# Mutational analysis of a minibinder against an archaeal nucleotidyltransferase domain-containing protein

The target was a nucleotidyltransferase domain-containing protein from Archaea.

Target sequence: MQKLSIALLKKKLPRYPHLSELEIFVMRIKKEDPEFIMLYGSLARGNYTQFSDIDVLCVFNQEFKTPRERFLKAYRCSDGLVQTKTYSLTEFQKNIENGNSFLLKIIAEGFILLSKIPDKKIKKWIELGKINSHIAYFAPY

Starting binder sequence: SGTMTPAARPKFIAEVRMVLIQKKQRVGRVEREFSDGLIDPADQKEFIGRVERNANQIIKELYEAALQ

All structures and effects on binding described here came from computational prediction and should be read as plausible estimates, since none was measured.

(1) R26I, in the first helix of the starting binder, was evaluated for its effect on binding, and the prediction was strongly unfavorable. The arginine had formed a salt bridge with target D53, donated a hydrogen bond to the backbone of target F51 and rested against target Q83. Isoleucine is short and nonpolar and can supply neither polar interaction, which probably explains why the mutant could not be placed reliably on the target. The starting sequence remained the working design.

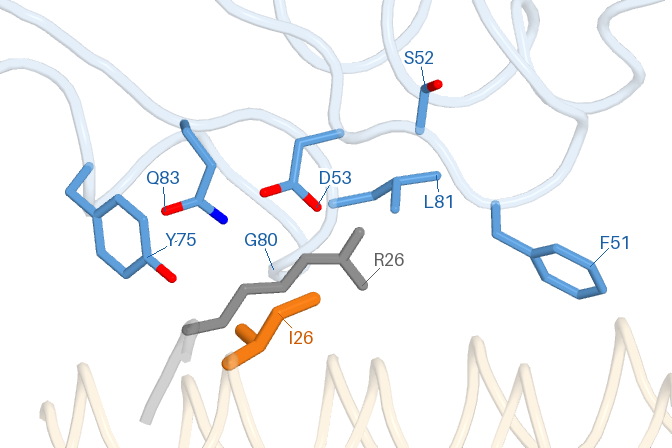
Binder mutation R26I near target F51, D53 and Q83, with the old side chain in gray, the new one in orange and target residues in blue. These views use one predicted model apiece and draw its polar contacts as dashes; the text goes by what most predictions agree on, which may be fewer bonds.

(2) With I58L in place in the second helix, predicted binding was weaker than for the working design. Binder I58 had lain against target H18, whereas the leucine design had no well-defined binding mode. The two side chains are equal in size and differ in where they branch, so the loss may reflect shape, although no new contacts were available to confirm this. Isoleucine was retained.

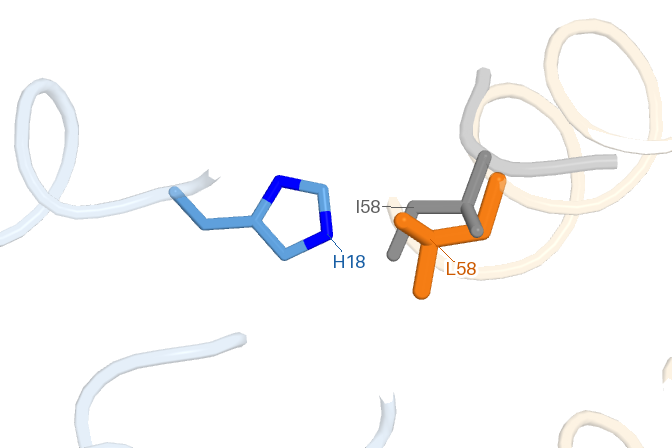
Binder mutation I58L beside target H18.

(3) According to the model, D36I probably impaired recognition of the target. Binder D36, at the end of the first helix, had only grazed target R68, and so slight a contact does not explain why the mutant's placement became uncertain. One possibility is that isoleucine, which branches close to the backbone, was poorly suited to the end of the helix. The mutation was set aside.

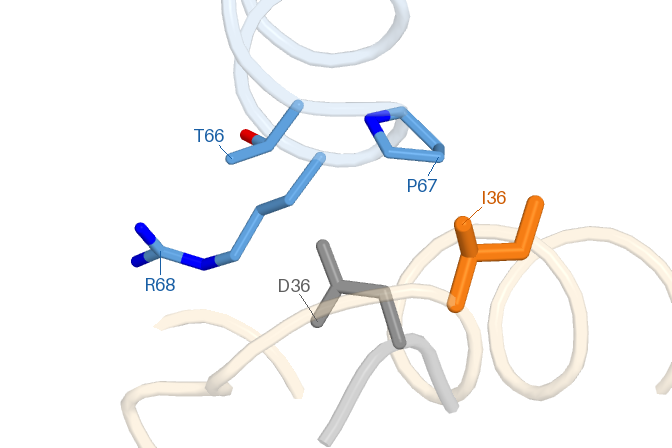
Binder mutation D36I, superimposed on the earlier design's pose, with target T66, P67 and R68.

(4) Once D36W was introduced at the same position, the modelled interaction persisted essentially unaltered. The tryptophan leaned on target P67, replacing the aspartate's marginal contact with target R68. Aromatic rings often sit well against proline, but here the pairing brought no clear advantage. The result also suggested that the position did not require a negative charge. The working design kept D36.

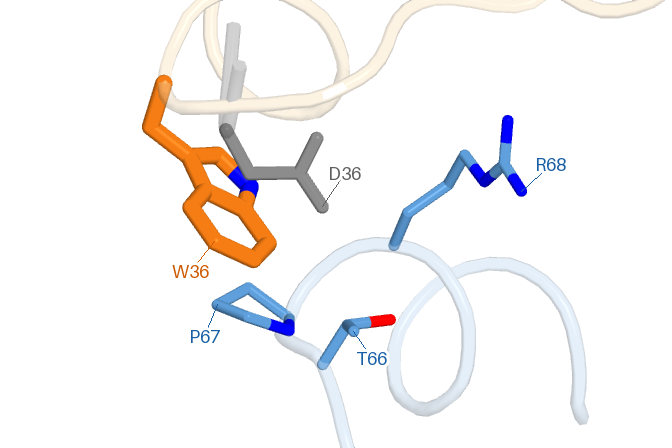
Binder mutation D36W with target T66, P67 and R68.

(5) The Q22K mutation, in the first helix, greatly enhanced predicted affinity. The glutamine had only brushed target F51 and D53, while the lysine settled against F51, a residue also contacted by binder E15, M18 and V19. Its methylene chain offers a suitable surface for an aromatic ring, and its positive charge may have complemented the nearby target D53, although no salt bridge appeared. This design became the working design.

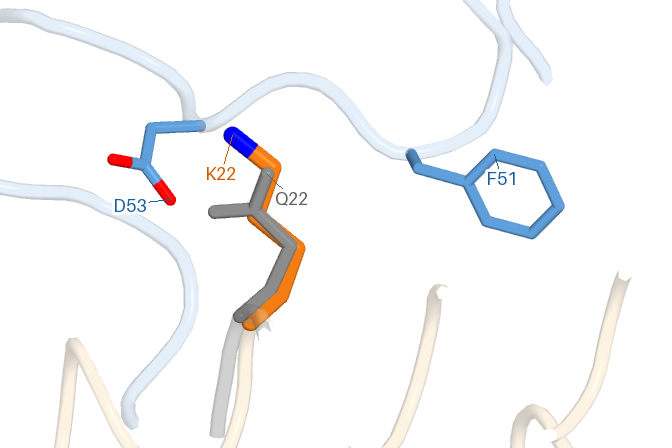
Binder mutation Q22K with target F51 and D53.

(6) E33A, further along the first helix, was assessed next, and the predicted effect was favorable. Both glutamate and alanine contacted target F71, but the surroundings changed. Binder R29 left target F71 and the backbone of target T84 to form a salt bridge with target D53. Binder F34 also lost contact with F71, while L38 in the binder's loop came to rest on target P67 and F71. A small, uncharged side chain plausibly suited this hydrophobic patch and gave its neighbors room to rearrange. E33A was carried forward alongside Q22K.

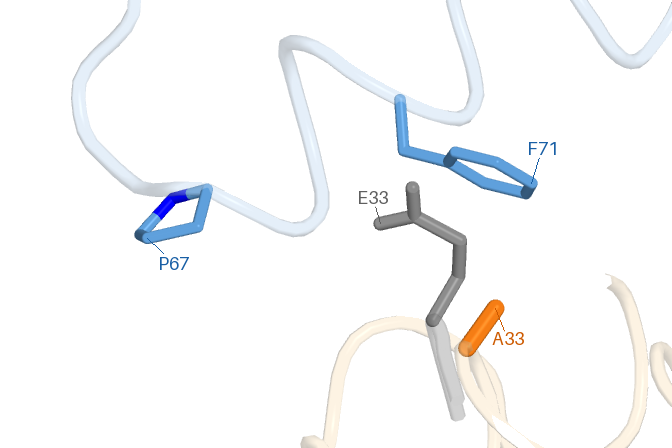
Binder mutation E33A with target P67 and F71.

(7) With I39R in the loop between the helices, computed binding was weaker than for the working design. The isoleucine had nestled against target F71 and L72, whereas the arginine made only a glancing contact with target R68. Binder L38 lost its hold on target P67 and F71, and binder D43 lost its salt bridge to R68. New contacts from binder F34 to target R68 and L72, and a salt bridge from binder D36 to R68, apparently did not compensate. The loop seemed to need a nonpolar anchor, and I39 was kept.

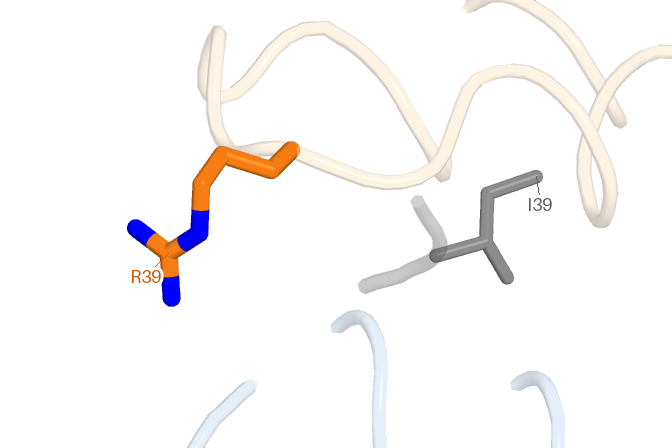
Binder mutation I39R, with the old binder superimposed on the new pose and no target residue near enough to be drawn.

(8) In the model, V51A probably impaired recognition of the target severely. Binder V51, in the second helix, had sat against target G80, and alanine kept no consistent contact with the target. Because glycine has no side chain, the binder presumably had to supply the bulk at this spot. Binder R26 also lost its hydrogen bond to the target F51 backbone, and binder L38 parted from target F71. A new contact between R26 and target L81 and a hydrogen bond between binder N54 and target E21 did not rescue the design, which was dropped.

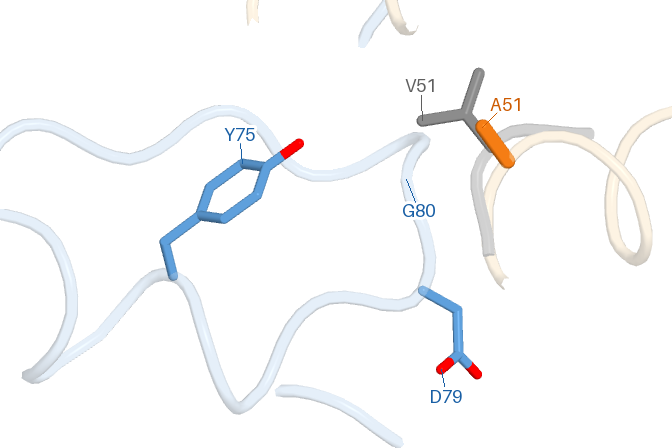
Binder mutation V51A with target Y75, D79 and G80.

(9) Once V51D was introduced instead, the predicted interaction weakened relative to the working design. Aspartate scarcely reached target G80, where valine had fitted closely. Binder R50 shifted toward G80, exchanging its hydrogen bond to the target R76 backbone for bonds to target Y75 and the backbone of target D79, and binder F47 lost contact with R76. Together with the alanine result, this suggested that position 51 needed both sufficient size and nonpolar character. Valine stayed in place.

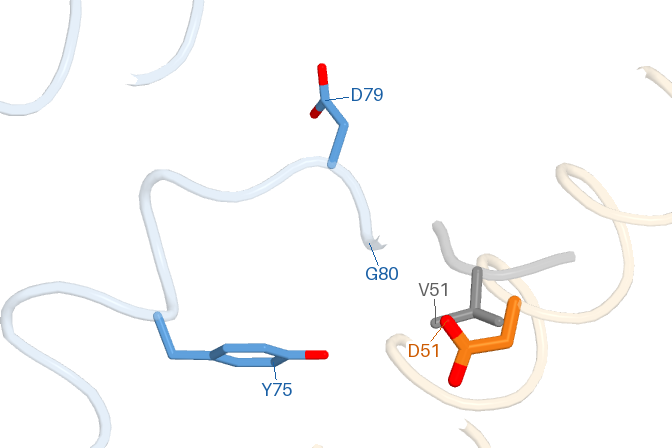
Binder mutation V51D with target Y75, D79 and G80.

(10) The D43L mutation, early in the second helix, was approximately neutral with respect to predicted affinity. The aspartate's salt bridge with target R68 gave way to a hydrophobic contact between leucine and target L72. Target R68 also lost its salt bridge with binder D40 and gained a hydrogen bond to the backbone of binder L38. These gains and losses appeared to cancel, and the mutation was not adopted.

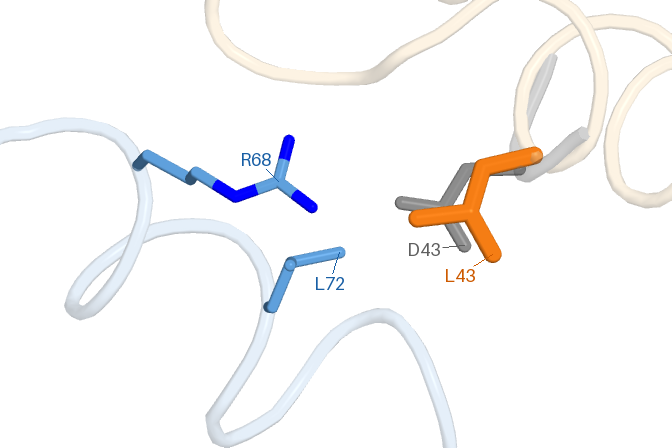
Binder mutation D43L with target R68 and L72.

(11) R50E, also in the second helix, was evaluated, and the computed verdict was strongly unfavorable. The arginine had hydrogen-bonded to the backbone of target R76 and S78 and lain alongside target D79. With glutamate, no dependable bound arrangement emerged. A carboxylate cannot donate hydrogen bonds to backbone carbonyls and would probably be repelled by D79, so either effect could have contributed. The working design retained R50.

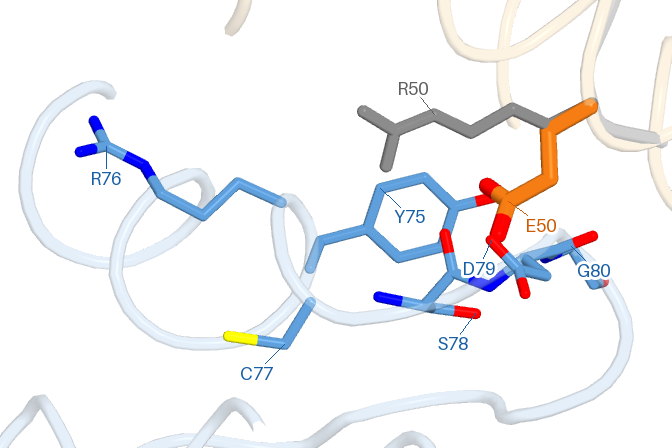
Binder mutation R50E, superimposed on the earlier design's pose, with target residues including R76, S78 and D79.

(12) With V30M in the first helix, expected binding was about the same as for the working design. Methionine preserved the valine's contact with target Y75 and extended to target F71. Binder F47 also gained contact with F71, and binder D43 with target L72, but binder A33 and L38 lost F71 and binder V51 lost target G80. The longer side chain thus seemed to redistribute the packing without improving it, and V30 was kept.

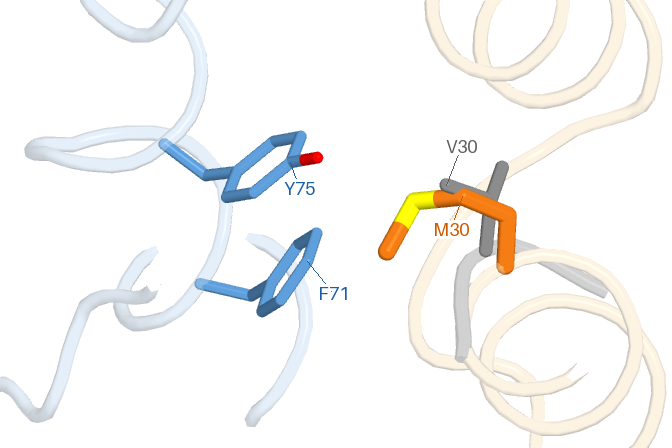
Binder mutation V30M with target F71 and Y75.

(13) The model indicated that K22L probably impaired recognition by a wide margin. Leucine lay against target F51 as lysine had, so the contacts alone did not explain the loss. Since both glutamine and leucine fared much worse than lysine here, a reasonable inference is that positive charge near target D53, or lysine's long and flexible shape, mattered beyond simple contact with the ring. K22 was retained.

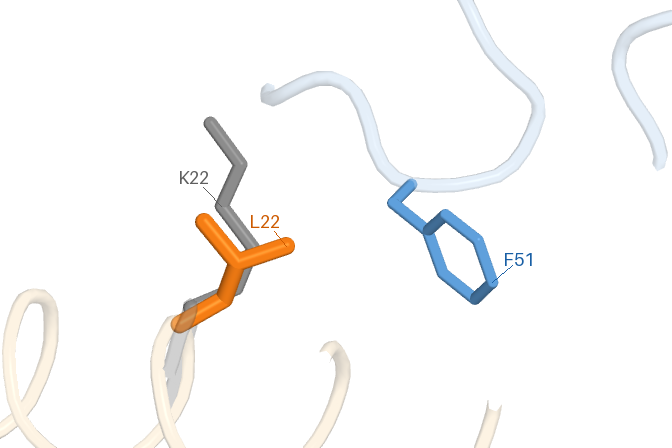
Binder mutation K22L beside target F51.

(14) After I58M was introduced, the predicted interaction remained much as before. Methionine maintained the isoleucine's contact with target H18 and also reached target L81. Its flexible, unbranched chain may have adapted to a space that suited leucine poorly, but the added contact gave no evident benefit. The working design kept I58.

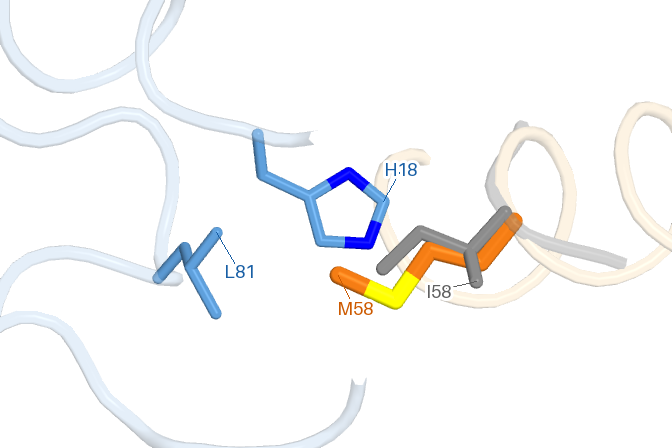
Binder mutation I58M with target H18 and L81.

(15) The R26Y mutation sharply reduced predicted affinity. Tyrosine hydrogen-bonded to target D53 and lay against target D53, L81 and Q83, but it reproduced neither the arginine's salt bridge with D53 nor its hydrogen bond to the target F51 backbone. Binder K22 took up a salt bridge with D53, while binder V51 lost contact with target G80. As with isoleucine, the likely deficit was arginine's combination of reach, charge and hydrogen bonding, which broader packing did not replace. The design was not carried forward.

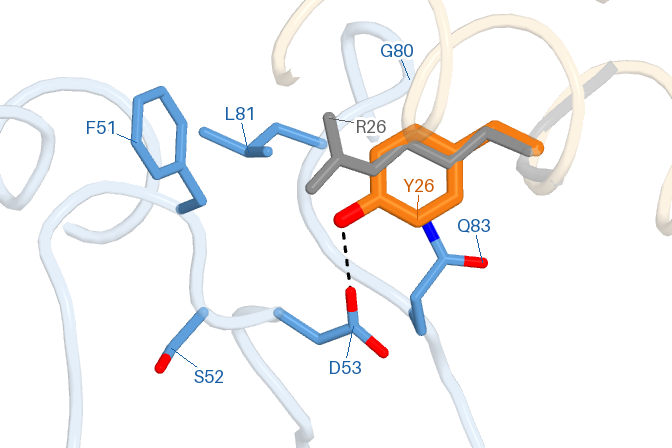
Binder mutation R26Y with target residues including F51, D53, L81 and Q83.

(16) D43E was evaluated for its effect on binding, and the prediction was favorable. Glutamate kept the aspartate's salt bridge with target R68 and added contact with target L72. As in the leucine design, R68 gained a hydrogen bond to the backbone of binder L38 and lost its salt bridge with binder D40, so that exchange alone was unlikely to explain the gain. More probably, the extra methylene let one side chain combine the charge pairing of aspartate with the packing seen for leucine. D43E joined the working design.

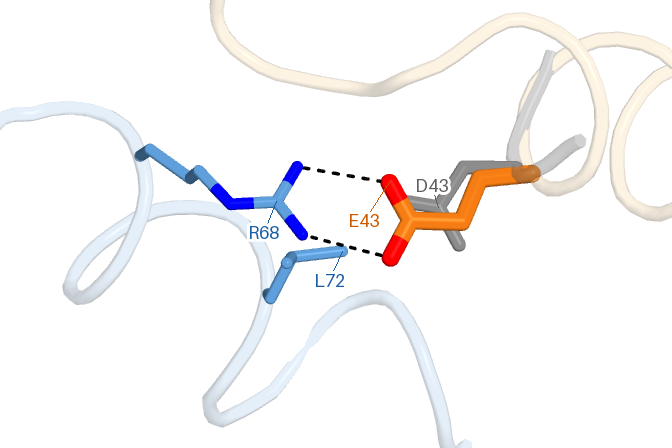
Binder mutation D43E with target R68 and L72.

The best design overall carried Q22K, E33A and D43E. It ranked far above the starting design in predicted binding, and its interface was modelled with confidence.

Final binder sequence: SGTMTPAARPKFIAEVRMVLIKKKQRVGRVERAFSDGLIDPAEQKEFIGRVERNANQIIKELYEAALQ

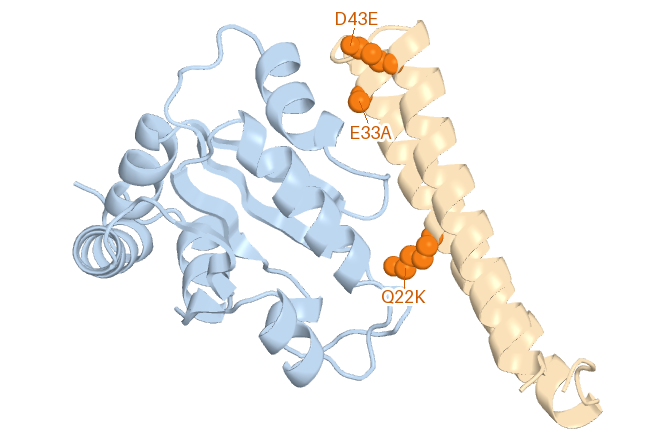
The final complex, with the target in pale blue, the binder in pale orange and the side chains that differ from the start as orange spheres.

Taken together, the predictions favored long, positively charged binder side chains facing the target's loops: K22 and R26 near target F51 and D53, and R50 along target R76 to D79. Between and beside these anchors they favored nonpolar residues of suitable size, namely a small A33 and the loop residue I39 against target F71, V51 against target G80, and isoleucine or methionine at binder position 58 against target H18. Glutamate was preferred at binder position 43, where it reached both target R68 and L72. Binder E15, M18, V19, R29, L38 and F47 also lined the interface, but their preferences were not tested.

The largest predicted penalties came from replacing binder K22, R26 or R50 and from shrinking V51 to alanine. Arginine at binder position 39, aspartate at 51, isoleucine at 36 and leucine at 58 were also disfavored, while larger hydrophobic side chains at positions 30 and 36 were tolerated without improving predicted binding.